Substitutions in an antibody Fv directed at Treponema pallidum TsaE

The target was TsaE, a tRNA threonylcarbamoyladenosine biosynthesis protein from Treponema pallidum. The site consisted mainly of loops, with adjoining helical residues. None of the antibodies was made or assayed, and all structures and binding outcomes were computed.

Target sequence: MRCVSRSAQDTARWGTVVGRLLEEGSVVVLQGALAAGKTCFVKGLALGLGIQEEITSPTFTLLAVYHGRLTLYHMDVYRLASLEDFFDIGAQECVYGTGVCVIEWGERVASELPEYTVTISLRVLADGNREITVA

Starting Fv: VH: EVQLVQSGAEVKKPGSSVKVSCKASGGSFSDSEFSWVRQAPGQGLEWMGVIDLDSGNTDYAQKFQGRVTITADESTSTAYMELSSLRSEDTAVYYCARLIKGDDPEDRYYWGQGTLVTVSS VL: NFMLTQPHSVSESPGKTVTISCTRSSGSFKLYGVQWYQQRPGSAPTTVIYRNSNRPSGVPDRFSGSIDSSSNSASLTISGLKTEDEADYYCQSFGGGKEPEVFGGGTKLTVL

Predicted complex (target, then binder):
Amino acid sequence: MRCVSRSAQDTARWGTVVGRLLEEGSVVVLQGALAAGKTCFVKGLALGLGIQEEITSPTFTLLAVYHGRLTLYHMDVYRLASLEDFFDIGAQECVYGTGVCVIEWGERVASELPEYTVTISLRVLADGNREITVA
Amino acid sequence: EVQLVQSGAEVKKPGSSVKVSCKASGGSFSDSEFSWVRQAPGQGLEWMGVIDLDSGNTDYAQKFQGRVTITADESTSTAYMELSSLRSEDTAVYYCARLIKGDDPEDRYYWGQGTLVTVSS
Amino acid sequence: NFMLTQPHSVSESPGKTVTISCTRSSGSFKLYGVQWYQQRPGSAPTTVIYRNSNRPSGVPDRFSGSIDSSSNSASLTISGLKTEDEADYYCQSFGGGKEPEVFGGGTKLTVL
């Protein structure tokens, strides 16, 4: 699926649509465009999960947990070198549990993720609009 | 070309504060992490803290919590480290180190030249 | 929290190979990675290895990095030693706890 976003607000609205469709055990990788676009998308996604809390990237803590209609496990794996030990540090409940796992920079750990993982890619188009791809 | 240029050496009295600047060029400033690392004379490298401009998050080493503040000014492409309540043991060279996320084909630290801060009795 | 432990000094002759070790006390180098910095006297550090084994552009290929997951150790190996390699070398790694970045104590390399 491919969508075009015309603004940060439009990106958040697409995030909300995705968040409303996510089911128990969903695993989502966010990749592509710089964090301003990914952050907007994650804020929208969290709203689609009914989360009222302010969403911030867990840059240094690796994981933040939020509670809505489903639990959101928000991860940032930028600082990780590989993920063979990812599950040894407790990530297994995030990935294989009943909540929703959203992984920024998750392409770095793709080989450790389930085949049903949804990849969401954001990129800036030549006209300044954003392309959102769901695979 | 990525470059980090730090402010000049400073001499400070105990109990005062110092604010060291680190002007960055090259790469996306807003996609950067800036760490501050100091080195006392004849000693090793000691991490002080980090700001991630991407998320706005900061984190500080426990030793410096409450005395250090790391900030950035996007309009001037400059990161800052402020250390308060200075003591003689704070005499050191202060380095900024920059990681550029996503735009840098090499996601490794670039280092400033260092800023000597001397806390004199 | 975790610690990185390096030998205080190593020495070797020009043309030979030296290995500088770094042991991580908890958490995995495979997971968190290791960076290596060279610091010549009076100079700022420079990166010679990042993410275990990658060399920045301009760093000679006689510098190499590796990890040993079984001992949770990292190694910086410098082959074909030159007098210009005489410097302090620091390992550094990331963590997810109270201290997200940790440096080793440094190793002084002497080229005799």

Numbering ran sequentially along each chain. Initially, the heavy chain faced target L34, T59, F60, Y78 and W105, the light chain lay along target L80 to D85, and both reached target R79. Each step was compared with the reference, the best design up to that point.

Step 1 combined heavy-chain L53→A with light-chain L31→S. The heavy-chain leucine had no persistent target contact, while the light-chain leucine, in CDR-L1, rested against target L80, D85 and I89 and shared a backbone hydrogen bond with A81. Predicted binding was slightly stronger, and both substitutions entered the reference. The serine kept the A81 bond and added hydrogen bonds to target S82 and D85. A small polar residue may have let the loop settle closer, although this step did not separate the two substitutions.

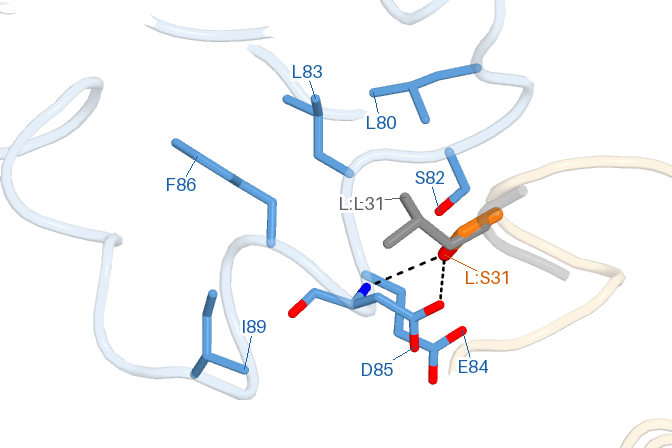
Light-chain L31→S near target L80, S82, D85 and I89, with the old side chain gray, the new one orange and target residues blue. The close-ups each come from a single predicted structure, whose polar contacts are dashed; a bond that most other predictions lack is treated as absent in the text.

Step 2, light-chain S31→L, reverted the serine bonded to target A81, S82 and D85 while retaining heavy-chain A53. This variant was predicted to bind worse and was dropped. Leucine regained target L80 and I89 but lacked the S82 bond and a hydroxyl for D85, suggesting that polar contacts mattered more here than hydrophobic packing.

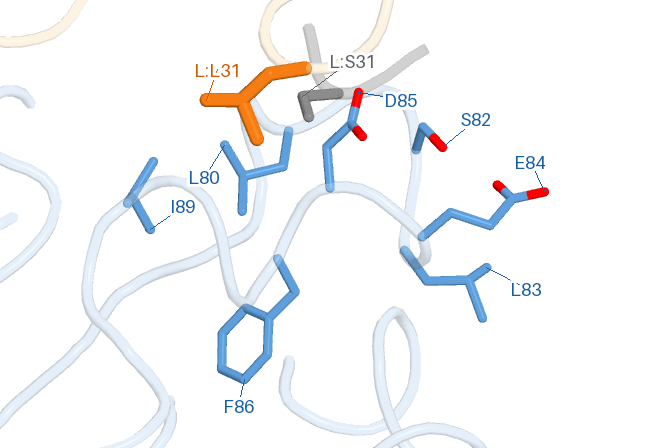
Light-chain S31→L near target L80, S82, D85 and I89.

In step 3, light-chain S31→Y replaced the same serine beside target D85. Predicted binding was far weaker, and serine stayed. The complex could not be modelled reliably. Tyrosine also carries a hydroxyl, but its ring was probably too bulky for the close approach serine allowed.

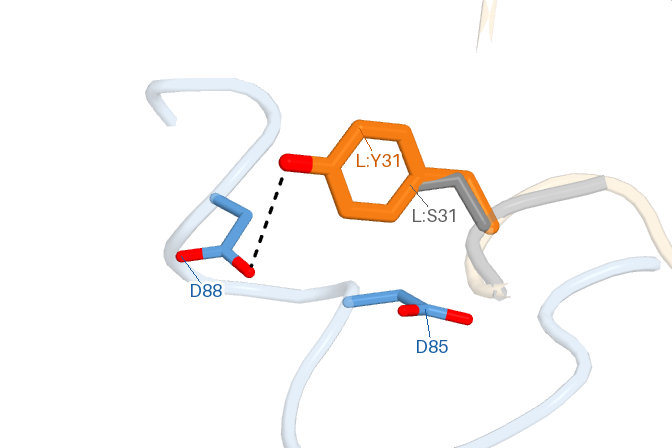
Light-chain S31→Y near target D85 and D88, with the earlier Fv superposed on the new pose.

Step 4 introduced light-chain F94→D in CDR-L3, where phenylalanine lay against target R79. The design was predicted to bind far worse and was discarded. No dependable binding geometry emerged. Although aspartate complements arginine in charge, the aromatic face may have provided support that it could not.

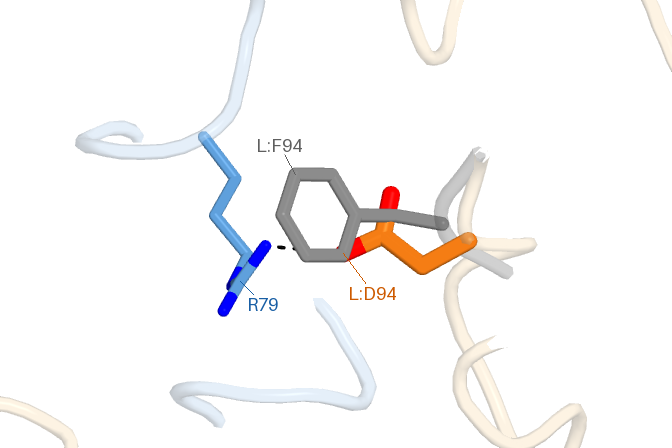
Light-chain F94→D near target R79, with the earlier Fv superposed on the new pose.

Step 5, heavy-chain D52→V, altered a CDR-H2 aspartate that hydrogen-bonded to target T59 and touched F60. Much weaker predicted binding left the reference unchanged. The new contacts were uncertain, but valine's side chain cannot accept a hydrogen bond from threonine, a plausible cause.

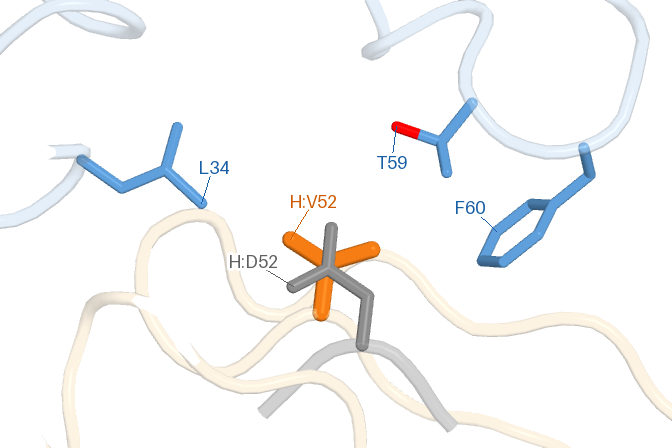
Heavy-chain D52→V near target L34, T59 and F60.

Step 6 paired heavy-chain D107→N with light-chain R51→I. The aspartate had hydrogen-bonded to target Y78 and formed a salt bridge with target R108. The light-chain arginine had bonded to the Y78 backbone, despite sitting near the like charge of target R108. The pair was predicted to bind far worse and was rejected. The Fv had no reliable placement, perhaps because polar anchoring around Y78 was lost, and neither substitution could be blamed individually.

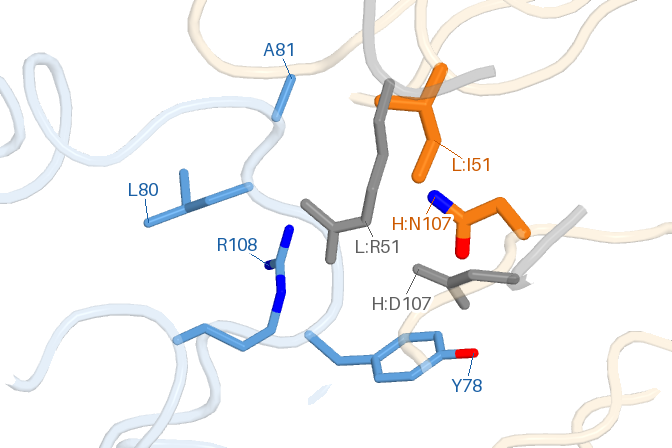
Light-chain R51→I and heavy-chain D107→N near target Y78, L80, A81 and R108.

In step 7, light-chain P100→A replaced a CDR-L3 proline that only grazed target F60 and R79. Predicted binding became stronger, and alanine was carried forward. It packed against F60, and its backbone hydrogen-bonded to R79, although light-chain S31 lost its bond to target S82. Removing the proline ring probably freed the backbone to fit this surface.

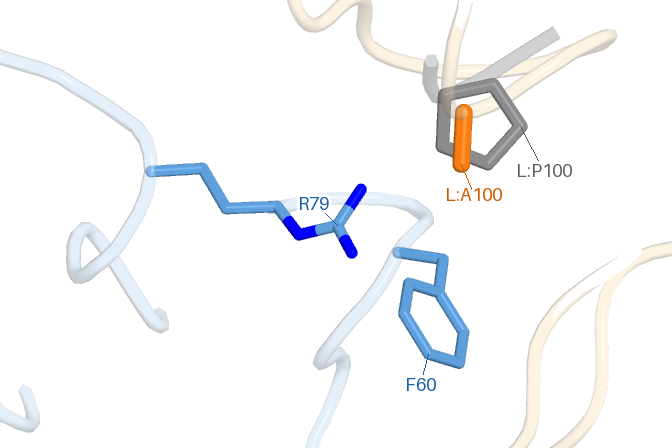
Light-chain P100→A near target F60 and R79.

Step 8 combined heavy-chain E33→L and light-chain E101→M. Both glutamates had formed salt bridges with target R79, and the heavy-chain one also touched F60. Predicted binding was far weaker, so both were retained as glutamates. No trustworthy model resulted. Depriving R79 of both acidic partners was the likely cause, though their separate contributions remained unknown.

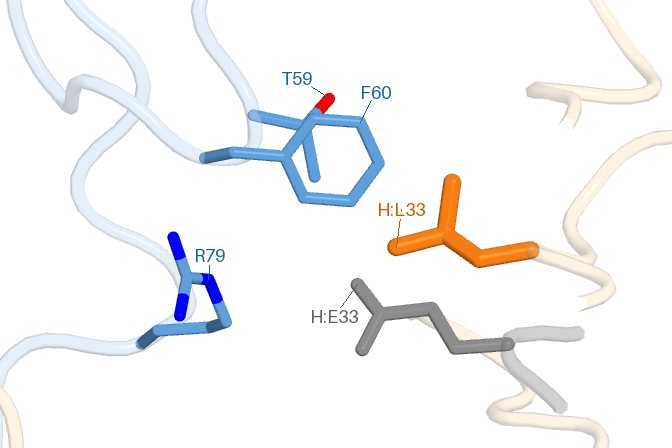
Heavy-chain E33→L near target T59, F60 and R79.

Step 9 repeated heavy-chain D52→V in the reference containing light-chain A100, where the aspartate still bonded to target T59 and contacted F60. Again the variant was predicted to bind far worse and was set aside. Its placement was unresolved, consistent with a need for a polar partner at T59 in both backgrounds.

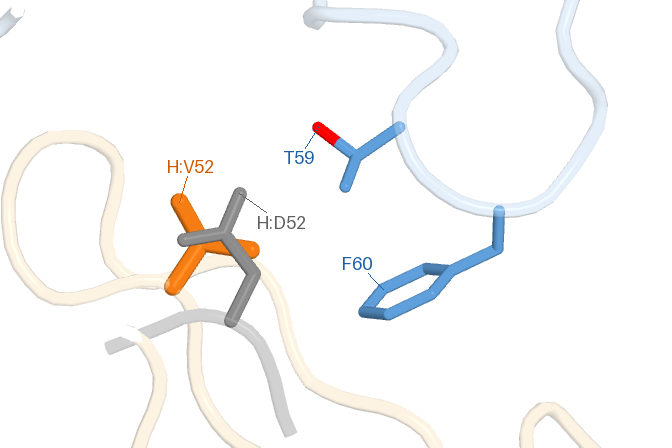
Heavy-chain D52→V near target T59 and F60.

Step 10 revisited light-chain F94→D, removing the ring from target R79 in the updated reference. Predicted binding was much weaker, and phenylalanine remained. This time the aspartate formed a modelled salt bridge with R79, but heavy-chain contacts shifted: new ones appeared at target A33 and A35, while heavy-chain D31, N57 and D107 lost contacts with target L34, F60 and R108, respectively. An extra charge pair apparently could not compensate for the missing ring and the rearrangement.

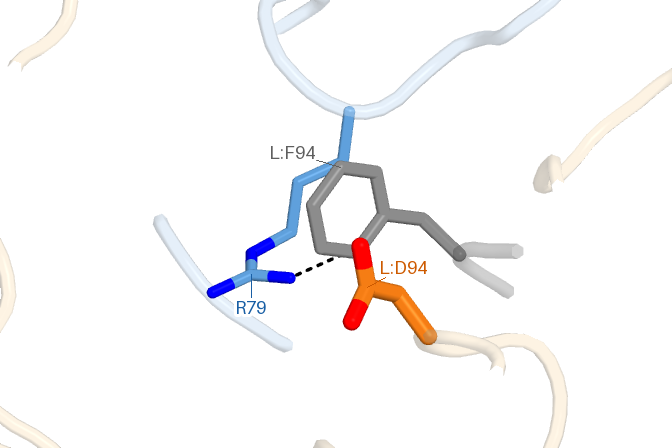
Light-chain F94→D beside target R79.

Step 11 made heavy-chain D31→L in CDR-H1, where aspartate lay against target L34. The Fv was predicted to bind far worse, and the substitution was not kept. No reliable complex was obtained, and the original packing did not explain the loss, since leucine might have seemed a suitable neighbour for L34.

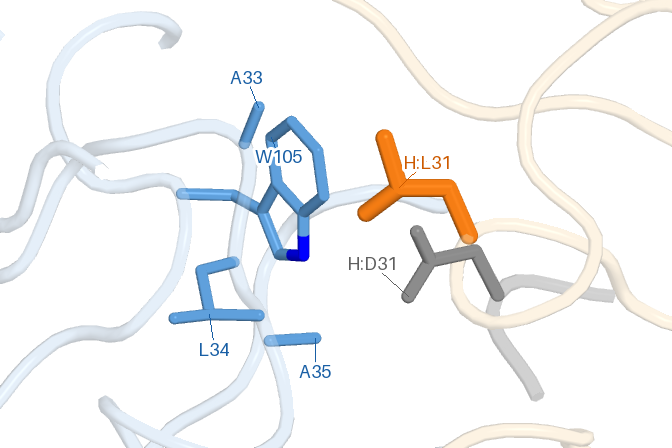
Heavy-chain D31→L near target A33, L34, A35 and W105.

Step 12, heavy-chain R108→G, changed a CDR-H3 residue with no sustained target contact. This design was predicted to bind better and became the reference. Glycine made no lasting contact either, and heavy-chain D107 lost its bonds to target Y78 and R108. The contacts therefore did not explain the gain, though altered loop flexibility or reduced positive charge may have contributed.

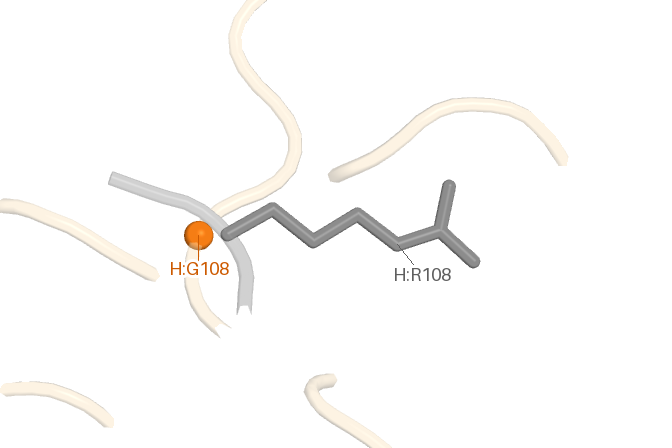
Heavy-chain R108→G, with no target residue near enough to be drawn.

In step 13, heavy-chain E106→Y replaced a CDR-H3 glutamate salt-bridged to target R108. Predicted binding was far weaker, and glutamate stayed. Tyrosine's contacts could not be established. With the heavy-chain D107 bridge already gone, the substitution probably removed that arginine's remaining acidic partner on the Fv.

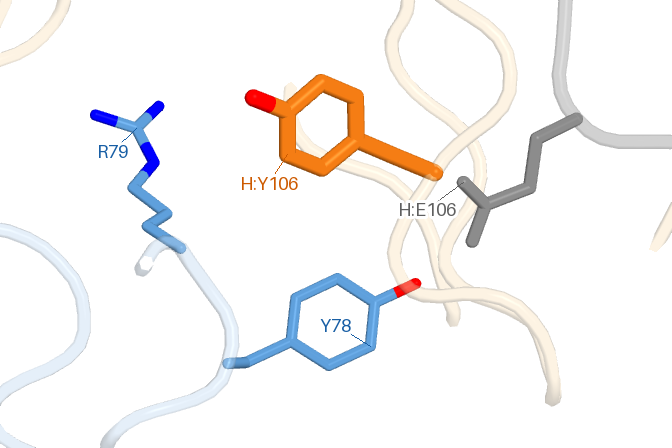
Heavy-chain E106→Y near target Y78 and R79, with the earlier Fv superposed on the new pose.

Step 14 introduced heavy-chain K101→I at a CDR-H3 lysine lying against target Y78 and W105. The variant was predicted to bind much worse and was dropped. Its binding geometry was uncertain. Lysine's long, flexible chain and positive charge can both suit aromatic rings, and the shorter, branched isoleucine may have been unable to reproduce that fit.

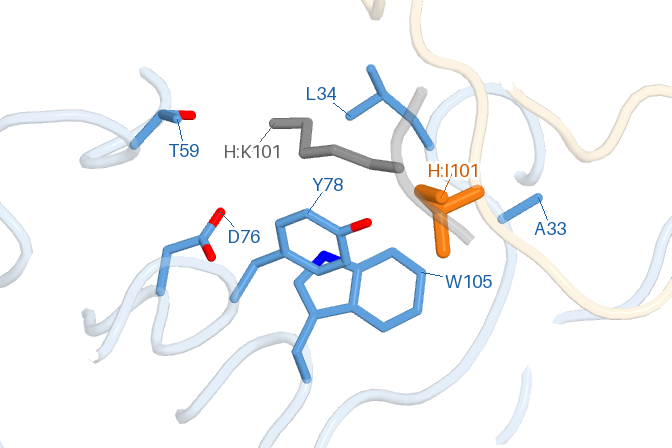
Heavy-chain K101→I near target L34, D76, Y78 and W105.

Step 15, heavy-chain I100→V, shortened a CDR-H3 residue that merely brushed target Y78. Predicted binding was essentially unchanged, and the reference stood. Valine made similarly marginal contact, suggesting that the extra methyl group contributed little.

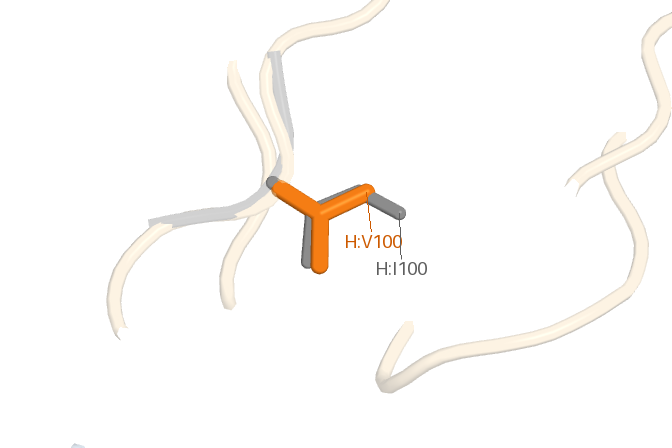
Heavy-chain I100→V, with no target residue near enough to be drawn.

In step 16, heavy-chain N57→S replaced a CDR-H2 asparagine that hydrogen-bonded to the backbone of target S57 and touched F60. The design was predicted to bind about equally well and was not adopted. Serine preserved the F60 contact without the hydrogen bond, which thus appeared dispensable.

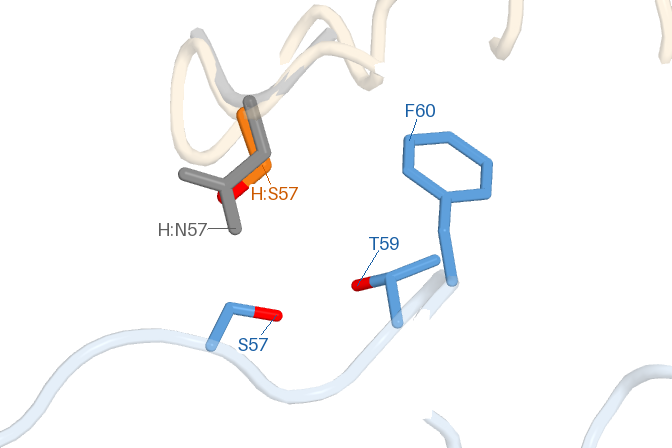
Heavy-chain N57→S near target S57, T59 and F60.

The best design overall came from step 12 and carried heavy-chain L53→A and R108→G with light-chain L31→S and P100→A. It was predicted to bind far better than the starting Fv, with moderate confidence in the modelled interface.

Final Fv: VH: EVQLVQSGAEVKKPGSSVKVSCKASGGSFSDSEFSWVRQAPGQGLEWMGVIDADSGNTDYAQKFQGRVTITADESTSTAYMELSSLRSEDTAVYYCARLIKGDDPEDGYYWGQGTLVTVSS VL: NFMLTQPHSVSESPGKTVTISCTRSSGSFKSYGVQWYQQRPGSAPTTVIYRNSNRPSGVPDRFSGSIDSSSNSASLTISGLKTEDEADYYCQSFGGGKEAEVFGGGTKLTVL

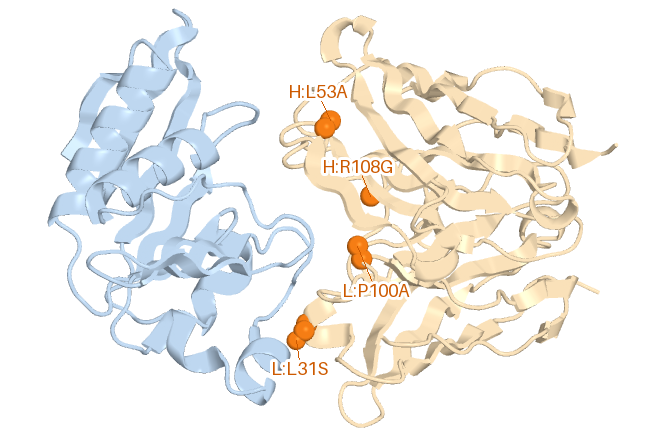
The final complex, with the target pale blue, the Fv pale orange and side chains differing from the start shown as orange spheres.

Taken together, the predictions favored acidic partners for the target's arginines: heavy-chain E33 and light-chain E101 for R79, supported by aromatic light-chain F94, and heavy-chain E106 for target R108. They also favored a hydrogen-bond acceptor at heavy-chain 52 for target T59, lysine at heavy-chain 101 against target Y78 and W105, and aspartate at heavy-chain 31 beside target L34 and A35. Small residues were preferred at three loop positions: serine at light-chain 31 by target D85, alanine at light-chain 100 by target F60 and R79, and glycine at heavy-chain 108, outside direct contact. Heavy-chain 57 and 100 tolerated modest shortening. The changes to avoid, by these predictions, were adding bulk at light-chain 31, exchanging the light-chain F94 ring for an acid, and replacing charged interface residues with hydrophobic ones.